Client: The target is a YbaB/EbfC family DNA-binding protein from Pseudonocardiaceae: MTTDPDAMLAGWRQQIDQKMQQAQQLQDAAKAVQVSQTSRDGVVTVTVDHTGNLVGLDLADAVLRKRPAEISGEVLDTLRQAQSKLAERMRDVMQPVTGDDSDTLEAVVTGFRERFPEAENDTAPTCHPAPADDEDDEDGSWMDRRRGF

The starting design is a 94-residue minibinder: PSFFIRFLKTSLRSLIRSFASKVLAAISSSSKNESAASEIKKVISKLFAEFLEELEDELDKADGDPNHVISVIQSEFEKFSPRIKEEIRKHLLS

Backbone model:
Amino acid sequence: MTTDPDAMLAGWRQQIDQKMQQAQQLQDAAKAVQVSQTSRDGVVTVTVDHTGNLVGLDLADAVLRKRPAEISGEVLDTLRQAQSKLAERMRDVMQPVTGDDSDTLEAVVTGFRERFPEAENDTAPTCHPAPADDEDDEDGSWMDRRRGF
Amino acid sequence: PSFFIRFLKTSLRSLIRSFASKVLAAISSSSKNESAASEIKKVISKLFAEFLEELEDELDKADGDPNHVISVIQSEFEKFSPRIKEEIRKHLLS
């Protein structure tokens, strides 16, 4: 029987308080998240924090054998890869806090996906590397980028 | 908006709608006068809609300051609680 206004409001207040505590726990868990990504050839490692900011950049000695444009391209590609993993990493750290409330978890994770899309399927960014057959970067995308005037 | 605000808006919207459903159902099940119950339910539904709209607007304004967000929720609840209690009590007396 639920027609006692004082009891109904007290129970409702407890539920609101629990959600505020969960929000605080989510914020604390999110602030600790970092994603590290290493390039395919192992030369570049980047680390991003939960906001997607670059907070670490490591270059192996082999980087000295690369042209500057190759270094820049690998850093940016590796950064994008690190950022693309943030949504799932956030899901992993947030799910213990949200428990069975999958709708709320998905709403939060969707925000990260909108900002940091996964670059996995046919919709890969057009400013990405070379044509589909290989990661060879000299024939196609370089020429398009130089653009006449 | 921040993930903090997205979580709170989604969670609180669900709780508010669930609580509103419970209040409206309690009025329906306990009332013999369907016309009076219908009028009280309209008032209560409007109160919950106004509360949700104001709460979400104030949460958006407080984004970026977690302590302010918490105080907004507490303040909005403290403003709303006596209003809804009064309307529920009117039903119990009718």

Where do they meet?

Consultant: Binder helices 1 and 3 lie along the target helix running from P5 to K31, with helix 2 also reaching target W12. The start of binder helix 1 additionally meets target M94 and the stretch from T104 to E114. All structures and outcomes here are model predictions, untested by experiment.

Client: The first round is T10R. Binder T10 rests against target T104 and A107.

Consultant: It is predicted to bind worse. Arginine keeps those neighbors, but binder R6 loses target G111 and its salt bridge to E114. A long cation one turn from R6 may crowd or repel it.

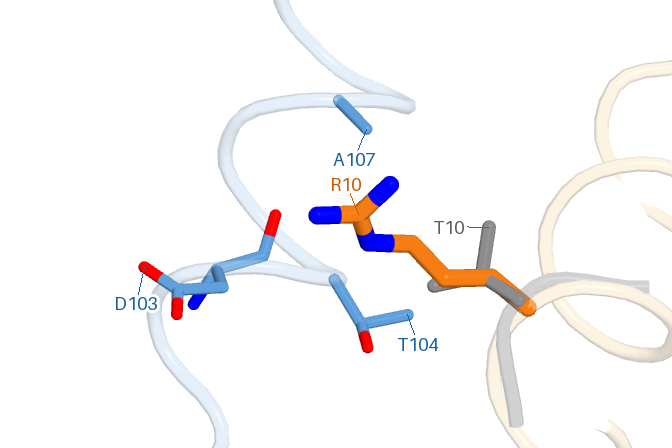
T10R beside target D103, T104 and A107, with the old side chain gray, the new one orange and target residues blue. Here and below, any dashes link polar atoms that lie close in one sampled model; the text goes by what most predictions agree on, which may be fewer bonds.

Client: What about L12V, where the leucine touches target I16?

Consultant: Predicted affinity decreases. Valine makes no lasting target contact, and binder I16 loses target W12, while the R6 salt bridge also goes. The shorter side chain probably cannot span the gap.

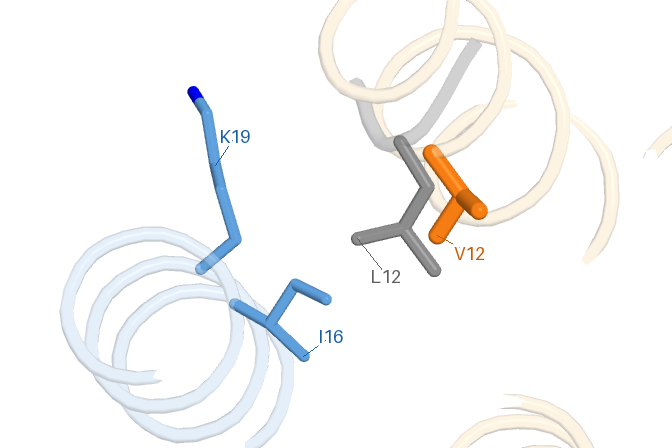
L12V with target I16 and K19.

Client: And Q74R? That glutamine only grazes target R13 and M20.

Consultant: The ranking is about the same. Arginine leans on target M20 but brings its positive charge near R13, so gain and penalty may cancel.

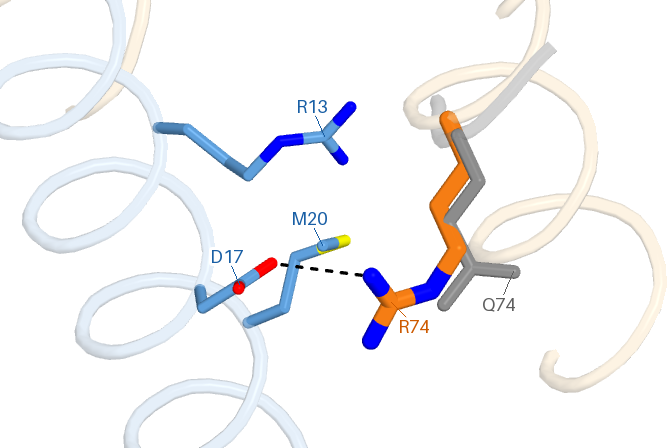
Q74R with target R13, D17 and M20.

Client: Next is F4L/F77M. Binder F4 touches target A23 and Q27, while F77 covers W12, R13 and I16.

Consultant: The pair is expected to enhance affinity and becomes the incumbent. L4 retains only target A23, and M77 keeps all the phenylalanine's partners. Leaner hydrophobic side chains may settle more easily against this helix, though neither mutation can be credited alone.

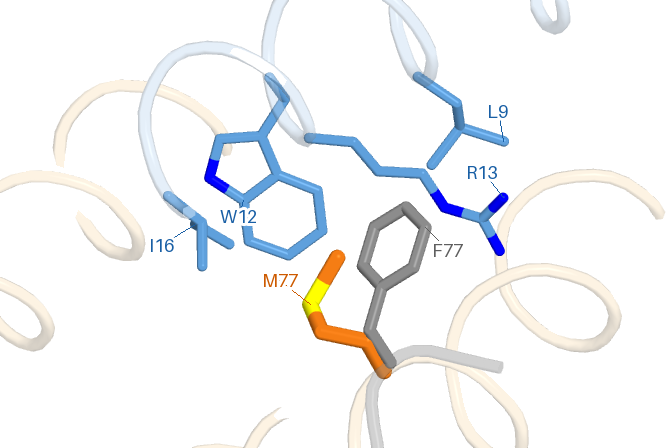
F77M with target L9, W12, R13 and I16.

Client: On that background, how does F7L/M77Y fare? Binder F7 spans target K19, Q22, A23, L26, T104 and V108; M77 sits on W12, R13 and I16.

Consultant: It ranks worse. Y77 keeps those partners and adds a hydrogen bond to the backbone of target L9, but L7 holds only A23, L26 and V108. Losing a ring that bridges target helices is a plausible cause, although the tyrosine could share the blame.

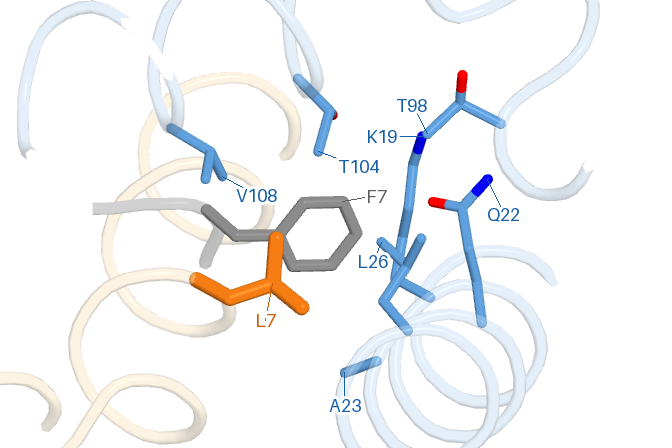
F7L with target K19, Q22, A23, L26, T104 and V108.

Client: Then A26W, at an alanine that just brushes target T3?

Consultant: Predicted affinity is essentially unchanged. Tryptophan also only skims T3, suggesting that this edge offers no pocket for extra bulk.

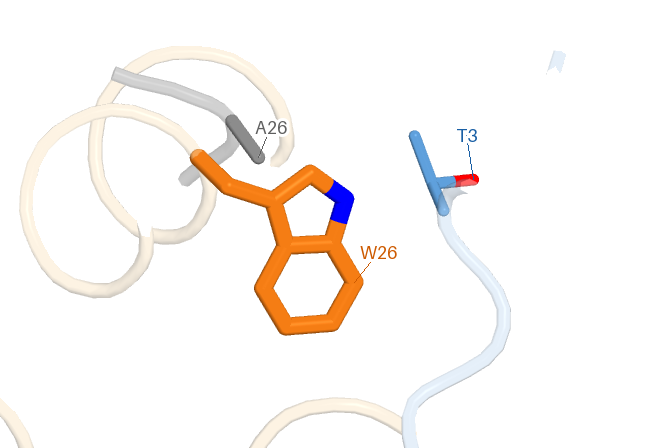
A26W with target T3.

Client: What does F3Y do? Binder F3 nestles among target L26, Q27, A30, M94, V108 and F112.

Consultant: It is predicted to bind better, so it joins F4L/F77M in the incumbent. The ring gives up target Q27 and V108, keeps the others, and now touches and hydrogen-bonds to H50. Binder P1 picks up target Q27. Tyrosine likely suits a greasy pocket with a polar partner at its rim.

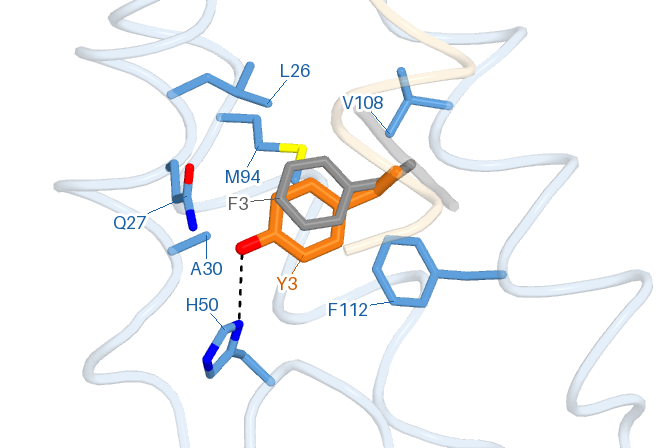
F3Y with target L26, A30, H50, M94 and F112.

Client: How about K85Y? The lysine touches target P5 and L9 and forms a salt bridge with D6.

Consultant: The prediction hardly moves. Tyrosine lies against the same residues without the salt bridge, so added surface contact may offset the lost charge pairing.

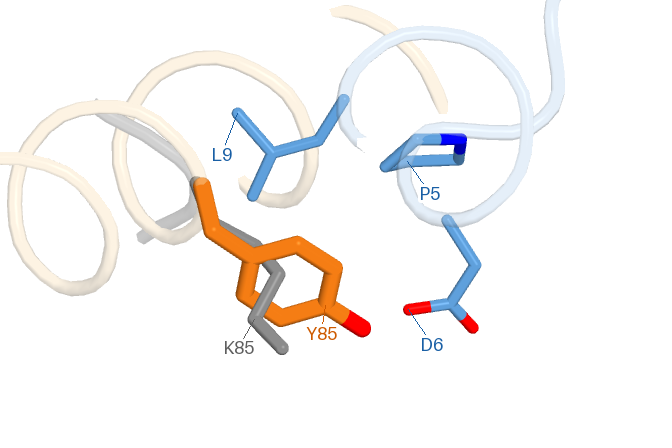
K85Y with target P5, D6 and L9.

Client: Now F19M/S81T. Binder F19 contacts target M8, L9 and W12, and S81 is at the fringe of L9 and R13.

Consultant: It ranks level with the incumbent. M19 shifts to target W12 and I16, while T81 takes up L9. The threonine may cover some of what the ring vacates, but their effects cannot be separated.

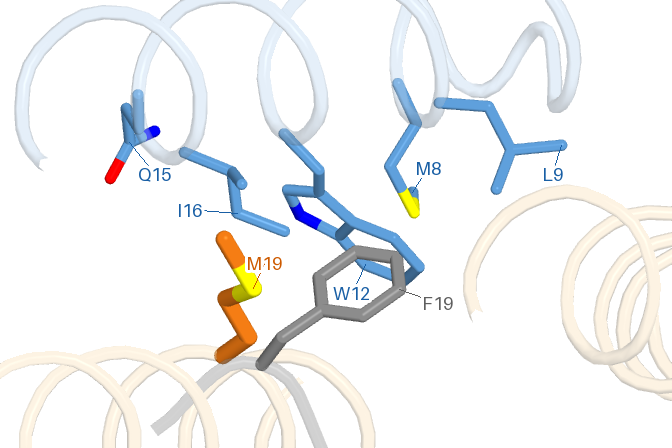
F19M with target M8, L9, W12 and I16.

Client: And I70K/M77A? Binder I70 touches target M20, and M77 still covers W12, R13 and I16.

Consultant: No real change in affinity is expected. K70 still meets target M20, presumably through its hydrocarbon stem, while A77 retains only R13. Position 77 may need little bulk, unless the lysine masks a cost.

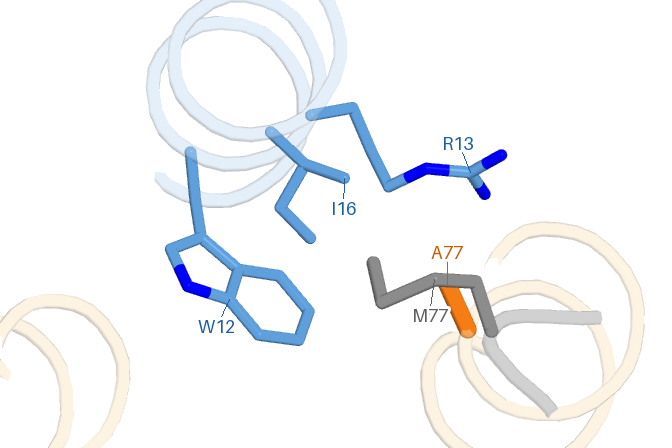
M77A with target W12, R13 and I16.

Client: What happens with Y3L? The tyrosine contacts target L26, A30, M94 and F112 and hydrogen-bonds to H50.

Consultant: That is expected to hurt. Leucine touches target L26, M94, V108 and F112, but loses A30 and H50. Hydrophobicity alone seems insufficient: tyrosine probably outdoes both leucine and phenylalanine because it reaches the histidine.

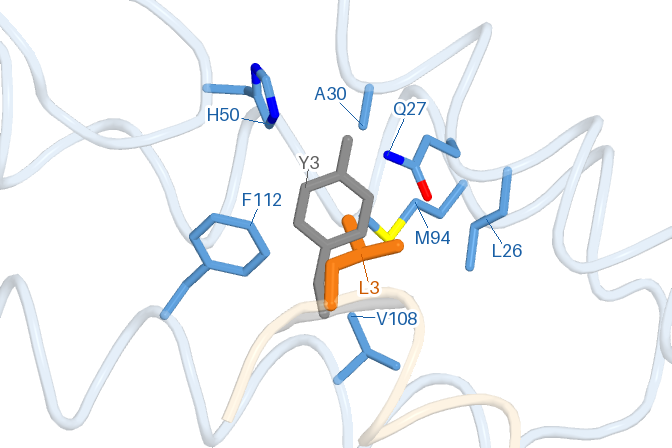
Y3L with target L26, A30, H50, M94, V108 and F112.

Client: Next comes F48Y/I70L. Binder F48 now has only glancing contact with target W12, and I70 rests on M20.

Consultant: Predicted affinity decreases. Y48 has no persistent target contact, L70 keeps M20, and binder L15 loses target K19 and its backbone hydrogen bond to W12. Round nine lost those too without a predicted penalty, so the contacts do not explain the result.

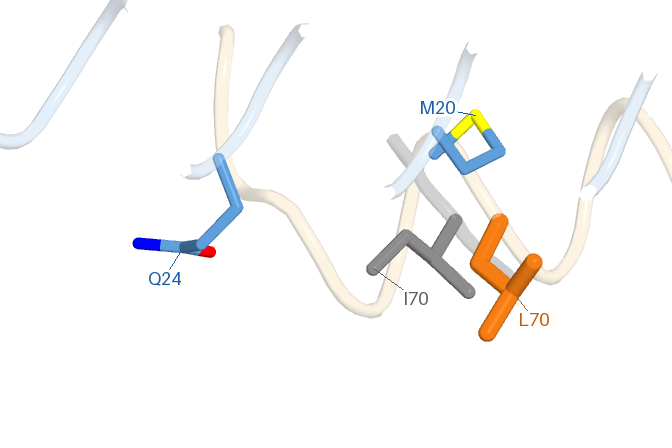
I70L with target M20 and Q24.

Client: What about L4S, where the leucine sits against target A23?

Consultant: It is predicted to bind worse. Serine leaves target A23 and scarcely reaches Q27, which binder P1 loses. Since phenylalanine and leucine both cover A23, this position probably needs a sizeable nonpolar side chain.

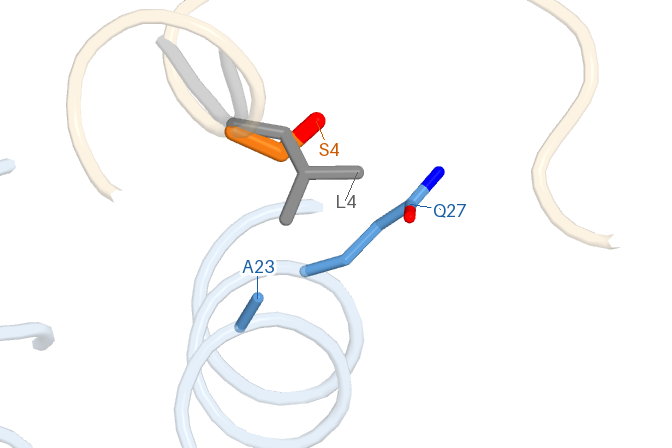
L4S with target A23 and Q27.

Client: And L8Q? That leucine touches target M20 and A23.

Consultant: The outcome is predicted to be neutral. Glutamine keeps target A23 and releases M20. This position may be exposed enough to accept a polar group.

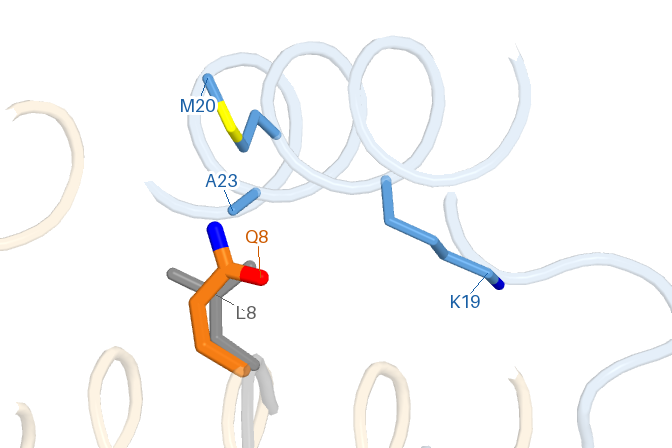
L8Q with target K19, M20 and A23.

Client: How does S11D fare? The serine lies against target K19.

Consultant: It ranks far worse, even though aspartate forms a salt bridge with target K19 and a hydrogen bond to T104. Those contacts do not account for the drop. Perhaps stripping water from a carboxylate in this tight spot, with the acidic target D101 nearby, costs more than they repay.

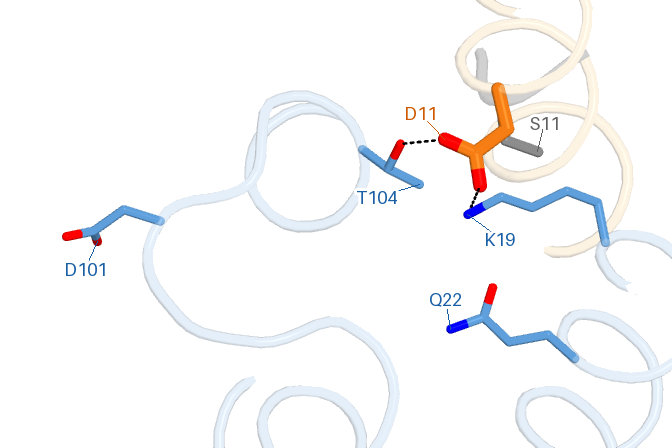
S11D with target K19, Q22, D101 and T104.

Client: Which design comes out best overall?

Consultant: The one carrying F3Y/F4L/F77M, which ranks better than the start and has a confidently predicted interface: PSYLIRFLKTSLRSLIRSFASKVLAAISSSSKNESAASEIKKVISKLFAEFLEELEDELDKADGDPNHVISVIQSEMEKFSPRIKEEIRKHLLS

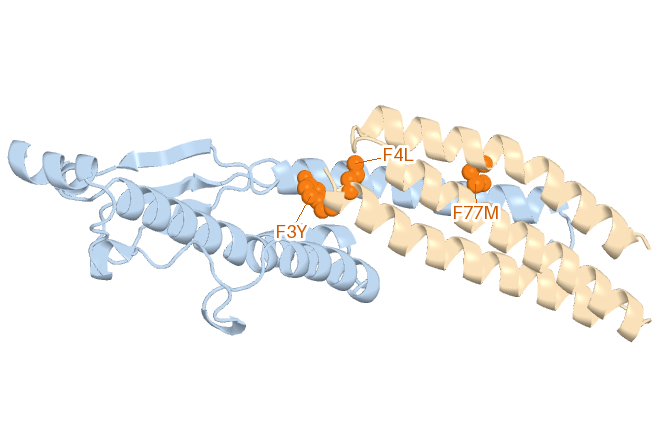
The final complex, target pale blue and binder pale orange, with side chains that differ from the start as orange spheres.

Client: So what does this target want from a binder?

Consultant: The predictions favor a mostly hydrophobic face, carried largely by binder helix 1. They favor tyrosine at 3, filling the pocket by target L26, M94 and F112 while bonding to H50; a nonpolar residue such as leucine at 4, over target A23; and leucine's reach at 12, toward target I16. Phenylalanine at 7 also looks worth keeping, though that evidence comes from a paired mutation.

Binder L15, I16, F19, F51, M77 and F80 surround target W12 in the final model, and salt bridges join binder R6, E78 and K85 to target E114, R13 and D6, respectively. Binder positions 8, 26, 74 and 85 tolerate the substitutions tried, as do 19 and 77 in some pairings.

The predictions argue against shrinking positions 3, 4 or 12, against arginine at 10, and especially against aspartate at 11. Small, neutral residues look safer at 10 and 11, and a new salt bridge is no guarantee of higher predicted affinity.